# Substitutions in a minibinder against ribosome-binding factor A

The target is ribosome-binding factor A from Mesomycoplasma, a protein that helps the small ribosomal subunit mature. The site comprises its C-terminal helix and the neighbouring loop and strands.

Target sequence: MSSISIRKKESHYHLILSQIFQEEFQHSDVIGLTITEVRLSNDGSHLKVYLSFEQREKKGLIAVDNAKAFIRRELAHRINARRVPELHFFIDEVAEYANKIENILQQIKEKENK

Starting binder, with 72 residues and two helices: SDDDDRRRKDKALKAKMKRSFELLERIQKLQEKRKKRKGEEAEELRRDILFLAGLLAETVSEMKKINKELRQ

Structure prediction before any mutation:
């Protein structure tokens, strides 16, 4: 697959997976889930999905992993494709740290510029 | 080589994370000092806090860029 084709599919998967998490997936251990990045393998058979959580990232990841088959089935229905990639979920630890620092920076800006 | 480039980027990422933690600690210490001051001294601390916040924002932006590059 060309790199342009891979990037287009990654953007499409990213959007659809985000919709699935928002619309079809509710779990008490999943708090503030954001998909920070997806990476499709060159043959299109595996999709790495990097996740950021506002709280309880380890429990959130377990909940998402346990729902992998459901999430993949929902992805298949929405893209109307015969083949969908295998999903692999990871915590984006750097993104989680960066998000925490950015929230602190916003609080500092609000306090110190008033 | 590619392995050397990834090792250099990983080292750079870890260094910037350490720097970000140090900047955050410095900011928090200055905020604590500011609570106990008034007038021009508090304003000087405010300016110092905002300057360090700018450096922290740059450091975080660089961390995110390196992290994205490592995820090929």

All structures and binding effects described here are computed, not measured. Each variant is compared with the parent sequence, meaning the best design so far.

## 1. M63Q

Problem. Should M63Q be considered a predicted downgrade from the parent sequence?

Solution. Yes, a large one. Met63, in binder helix 2, rests against target Tyr97, whereas the variant has no reliable placement. A polar amide probably suits this aromatic surface poorly. Met63 stays.

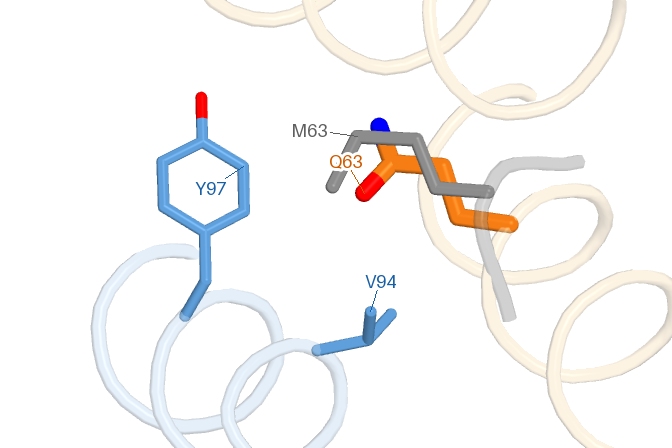
M63Q beside target Val94 and Tyr97, with the old side chain gray, the new orange and target residues blue. The close-ups each come from a single predicted structure, whose polar contacts are dashed; the text goes by what most predictions agree on, which may be fewer bonds.

## 2. F21M

Problem. Is predicted binding preserved in the F21M variant?

Solution. Yes, essentially preserved. Either side chain at this helix 1 position only grazes target Tyr97, so the ring seems dispensable. The parent sequence stands.

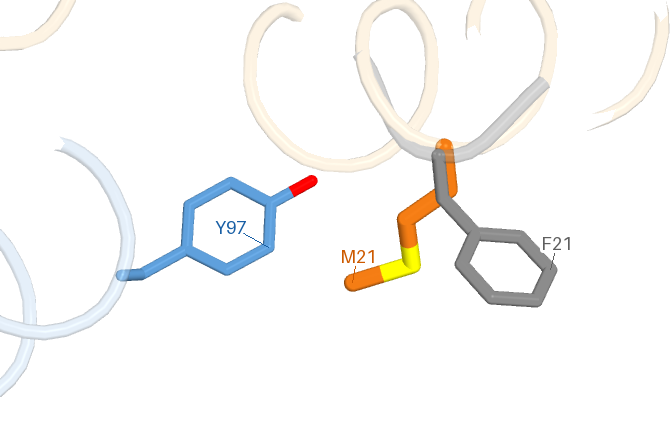
F21M beside target Tyr97.

## 3. Q31K

Problem. Rate the effect of Q31K on modelled binding.

Solution. Neutral, most likely. Gln31, in helix 1, brushes target Ile108 and Glu112. Lysine finds no lasting partner, despite the nearby acid, and is not kept.

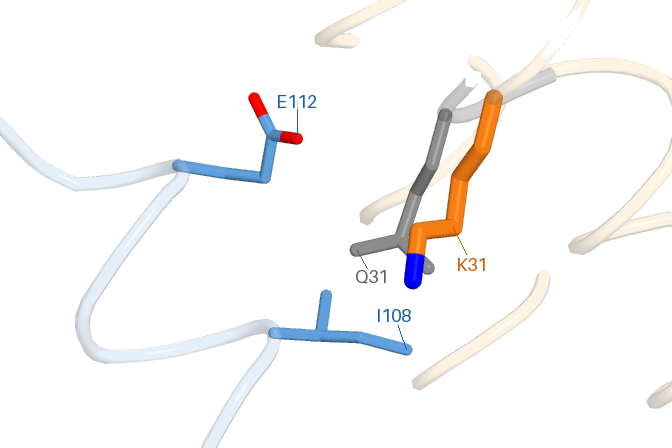
Q31K near target Ile108 and Glu112.

## 4. L24Y and V60A

Problem. Does the L24Y, V60A variant gain or lose predicted affinity?

Solution. It loses heavily and is discarded. Binder Leu24 meets target Ile104, while Val60 nestles against target Ala98, Ile101 and Glu102. The variant docks unconvincingly, perhaps because tyrosine crowds the interface, alanine leaves a cavity, or both.

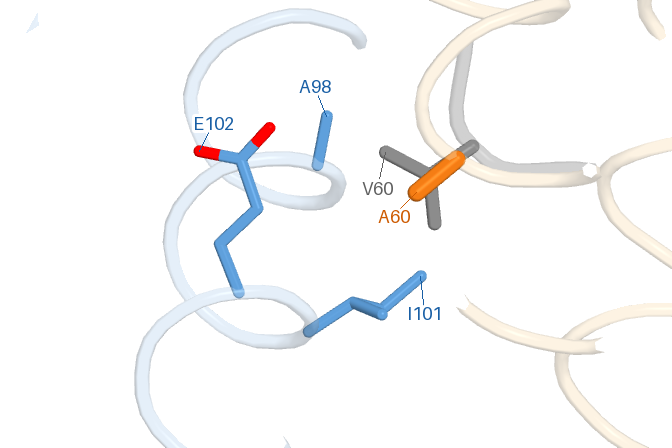
V60A beside target Ala98, Ile101 and Glu102.

## 5. F21A and R34M

Problem. Judge the F21A, R34M variant: does predicted binding drop?

Solution. No, it holds steady. Ala21 still skims target Tyr97. Met34 loses arginine's salt bridge to target Glu112, but binder Arg46 forms one, possibly compensating. Binder Ile27 and Ile49 lose their packing. Neither substitution is kept.

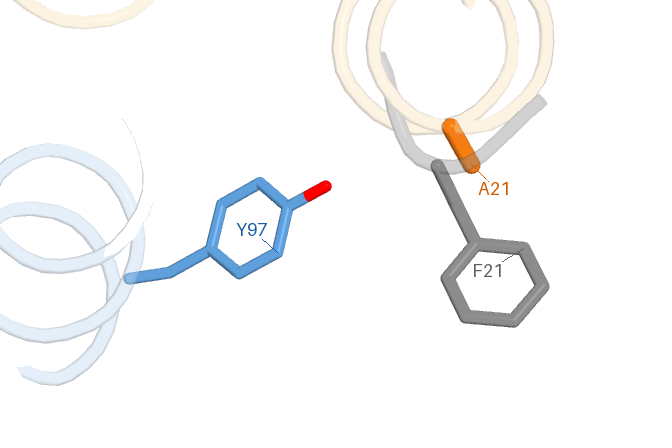
F21A beside target Tyr97.

## 6. L24E and A57W

Problem. Do L24E and A57W together reduce predicted affinity?

Solution. Yes, it seems to decrease, so both are dropped. Trp57 leans on target Leu105, which alanine scarcely reaches, and position 24 shifts from target Ile104 to Ile101. Binder Met17 and Ile27 lose their packing, though other contacts form. Charge in a hydrophobic patch or tryptophan's bulk could be responsible.

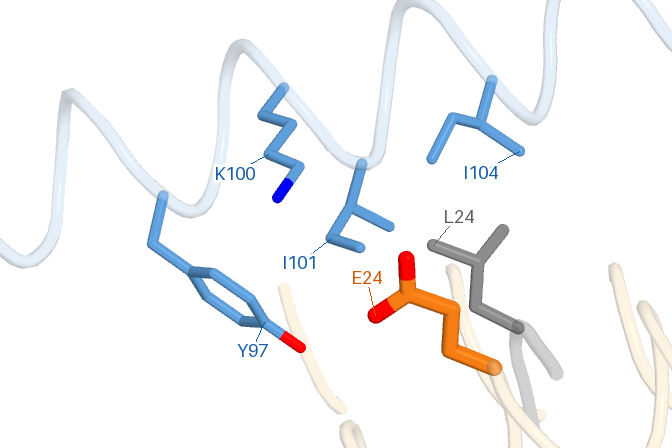
L24E among target Tyr97, Lys100, Ile101 and Ile104.

## 7. I27F

Problem. Should I27F count as a predicted downgrade?

Solution. Yes, a severe one. Ile27, in helix 1, fits against target Ile108. With phenylalanine no dependable complex emerges, suggesting that a rigid ring does not fit here. Ile27 stays.

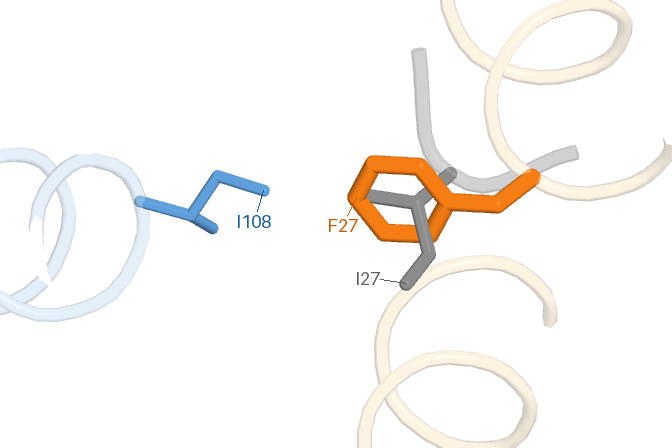
I27F beside target Ile108.

## 8. I49Y

Problem. Is modelled binding preserved with I49Y?

Solution. Yes, essentially unchanged. Tyr49, in helix 2, keeps isoleucine's contact with target Glu112 and adds a hydrogen bond. Binder Arg46 gains a salt bridge there, but Ile27 leaves target Ile108, perhaps offsetting the gains. The parent sequence stands.

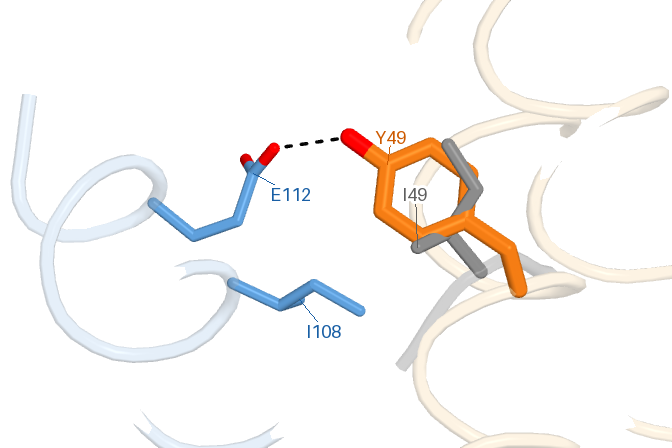
I49Y near target Ile108 and Glu112.

## 9. M17Y

Problem. Rate the effect of M17Y on predicted binding.

Solution. Beneficial, most likely, and it is carried forward. Both side chains reach from helix 1 to target Tyr97, but a ring may offer that aromatic partner a broader, firmer surface. Binder Arg71 also gains a salt bridge to target Glu37.

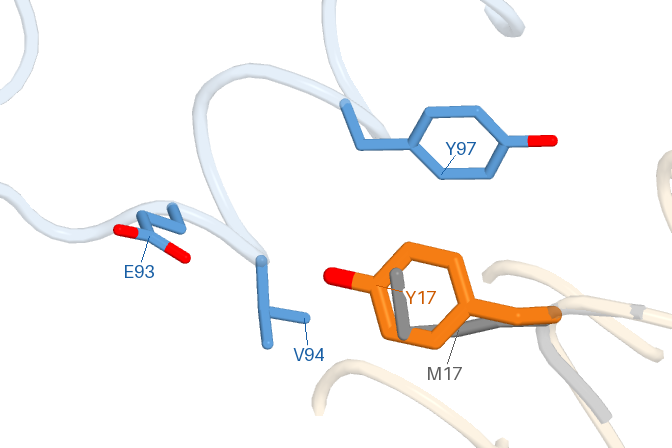
M17Y beside target Glu93, Val94 and Tyr97.

## 10. V60W

Problem. Explain whether V60W gains or loses computed affinity.

Solution. It loses a great deal and is rejected. Val60 lies close against target Ala98, Ile101 and Glu102, and the variant has no convincing bound arrangement. Tryptophan plausibly wedges binder and target apart.

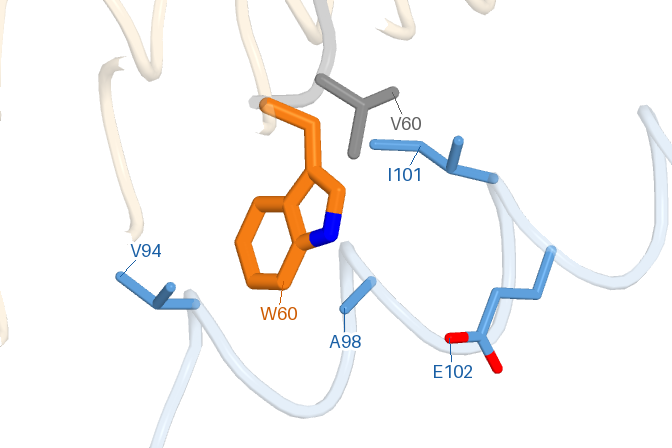
V60W among target Val94, Ala98, Ile101 and Glu102.

## 11. R34K

Problem. Judge R34K: does modelled binding drop?

Solution. No, it holds steady. Lysine retains the positive charge and, like arginine, lies against target Glu112 in a salt bridge. Arg34 stays.

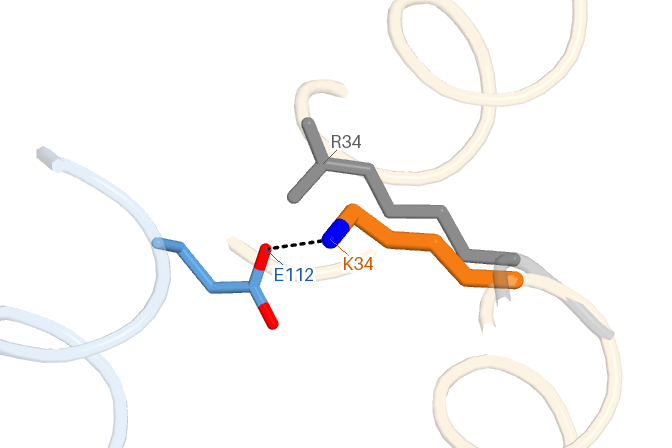
R34K beside target Glu112.

## 12. Q28Y and E32A

Problem. Do Q28Y and E32A reduce predicted affinity?

Solution. No, it seems steady. Neither original helix 1 residue engages the target consistently. Tyr28 only brushes target Ile104 and Ala32 remains uninvolved, which probably explains the indifference. Neither is kept.

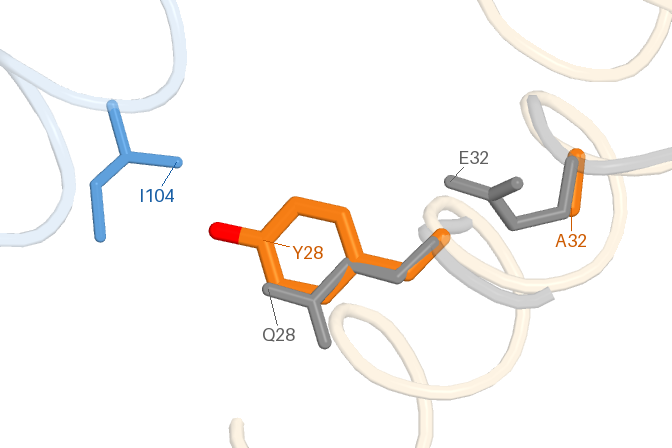
Q28Y and E32A with target Ile104.

## 13. V60I and R71L

Problem. Is the V60I, R71L variant a predicted downgrade?

Solution. No, an upgrade, and it becomes the parent sequence. Ile60, one carbon larger, keeps valine's contacts and reaches target Tyr97. In the binder's tail, Leu71 gives up arginine's salt bridges to target Glu37 and Asp92. It rests on Glu37, still touches Tyr50 and makes a backbone hydrogen bond to Arg39. Binder Lys68 also settles against Glu37. Closer packing may outweigh the lost charge pairs, but neither substitution can be credited alone.

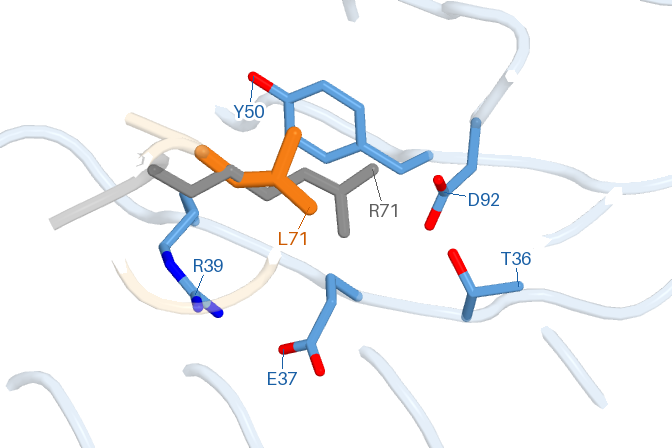
R71L among target Thr36, Glu37, Arg39, Tyr50 and Asp92.

## 14. Y17P

Problem. Is predicted binding preserved with Y17P?

Solution. No, it is sharply reduced. Proline removes the aromatic ring facing target Tyr97 and, lacking a backbone amide hydrogen, probably distorts helix 1. The variant cannot be placed reliably, and Tyr17 stays.

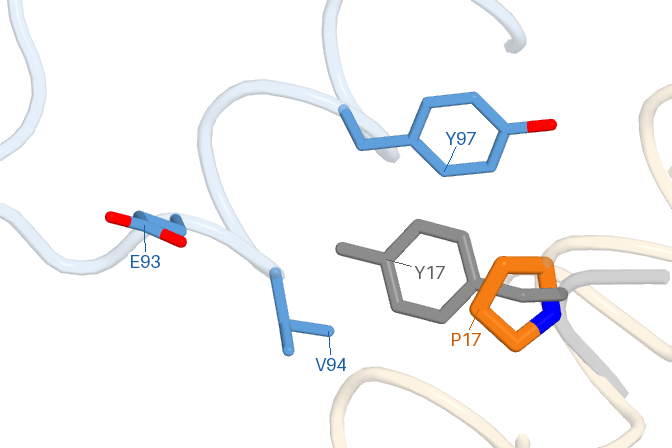
Y17P near target Glu93, Val94 and Tyr97, with the variant laid onto the earlier design's pose.

## 15. Y17M and L71N

Problem. Rate the combined effect of Y17M and L71N on modelled binding.

Solution. Very harmful, most likely, so neither is kept. Met17 still touches target Tyr97, but binder Ile60 no longer does. Asn71 retains target Glu37 while losing Tyr50 and Arg39. That arginine also loses its bond to binder Lys68 and lies near the like-charged binder Arg6. Undoing M17Y and loosening the tail may both contribute.

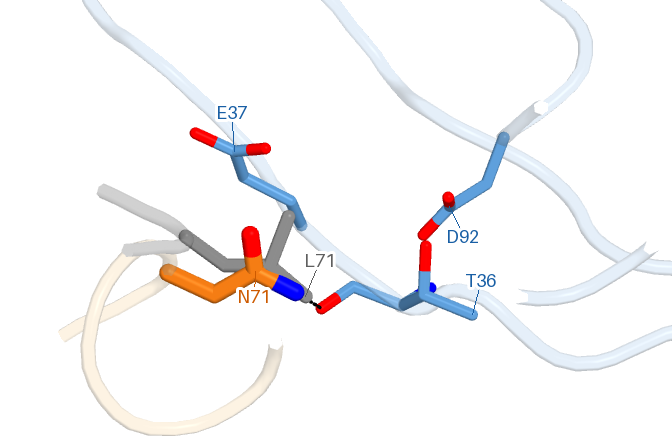
L71N near target Thr36, Glu37 and Asp92, with the old binder laid onto the new pose.

## 16. Y17M and N67K

Problem. Does the Y17M, N67K variant gain or lose predicted affinity?

Solution. It loses greatly and is discarded. Met17 touches target Val94 as well as Tyr97. Lys67 trades asparagine's hydrogen bond to target Asp92 and contact with Val94 for salt bridges to Glu37 and Asp92. Binder Ile60, Lys64 and Lys68 lose some packing, suggesting that helix 2 shifts, though the substitutions' shares are unresolved.

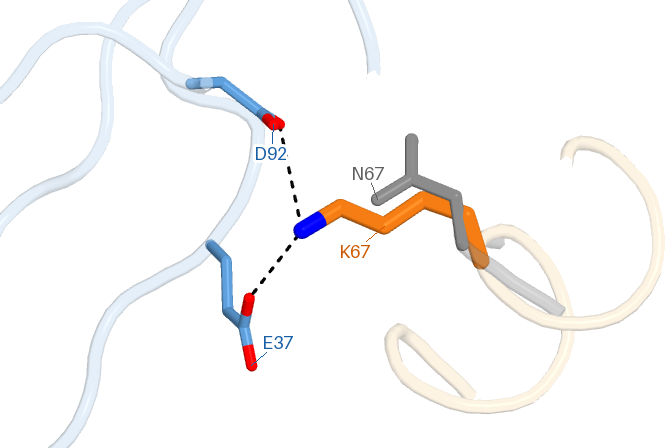
N67K near target Glu37 and Asp92, with the old binder laid onto the new pose.

## 17. R46S and K68Y

Problem. Judge the R46S, K68Y variant: does computed binding drop?

Solution. No, it holds steady. Ser46 hydrogen-bonds to target Glu112 but loses arginine's packing there and its bond to Asn113. Tyr68 preserves lysine's contact with target Glu37 and backbone hydrogen bond to Arg39, so these apparently need no positive charge. The parent sequence stands.

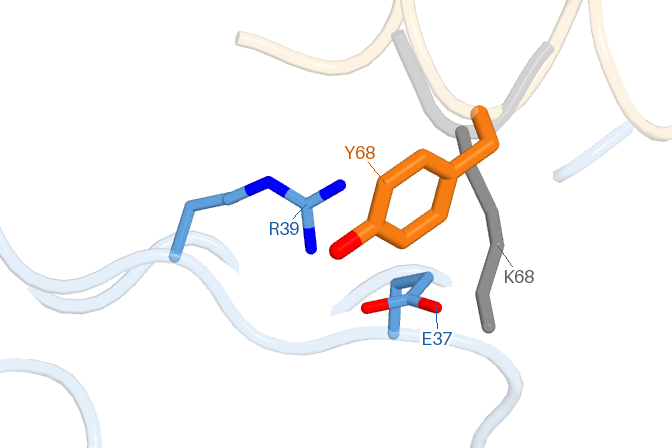
K68Y beside target Glu37 and Arg39.

## 18. Q31N and L50E

Problem. Do Q31N and L50E reduce predicted affinity?

Solution. No, it seems steady, and neither is kept. Asn31 swaps glutamine's hydrogen bond to target Glu112 for contact with Ile108, and Glu50 loses leucine's hold on Glu112. Binder Arg34 and Arg46 lose polar contacts, while Ile27 reaches target Leu105. The tip of the target helix appears to contribute little.

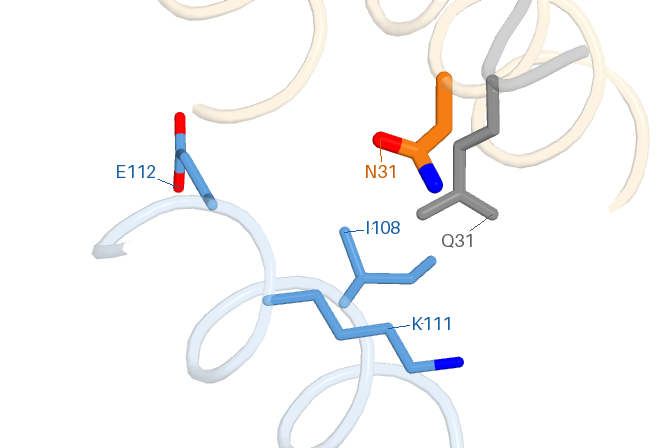
Q31N near target Ile108, Lys111 and Glu112.

## What this target wants

The best design carries M17Y, V60I and R71L and is predicted to bind far better than the start, with a confidently modelled interface.

Final sequence: SDDDDRRRKDKALKAKYKRSFELLERIQKLQEKRKKRKGEEAEELRRDILFLAGLLAETISEMKKINKELLQ

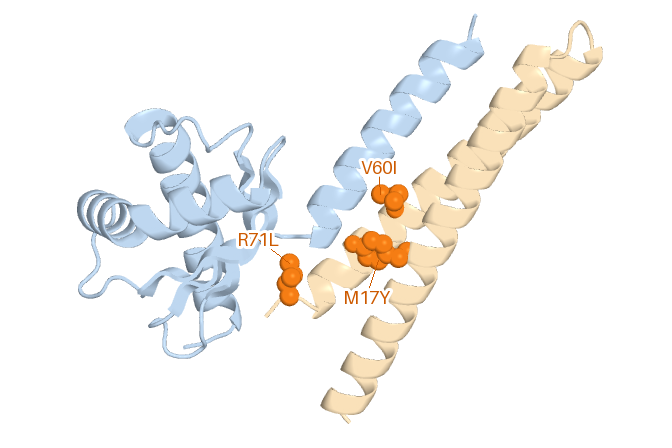
The final complex, with the target pale blue, the binder pale orange and the substituted side chains as orange spheres.

The predictions favor snug hydrophobic packing along the target helix. Around target Tyr97, that means an aromatic Tyr17, a nonpolar Met63 and a medium, branched residue such as Ile60. Farther along, aliphatic Leu24 and Ile27 suit target Ile104 and Ile108. Near the binder's tail, the favored combination has Asn67 hydrogen-bonding to target Asp92 and Leu71 covering the strands, although positions 24, 67 and 71 are only tested in pairs of substitutions.

The predictions disfavor large rings at binder positions 27 and 60, glutamine at 63 and proline at 17. Peripheral positions 21, 28 and 32 and those around target Glu112 tolerate the changes tried, and an extra hydrogen bond or salt bridge at Glu112 brings no evident predicted gain.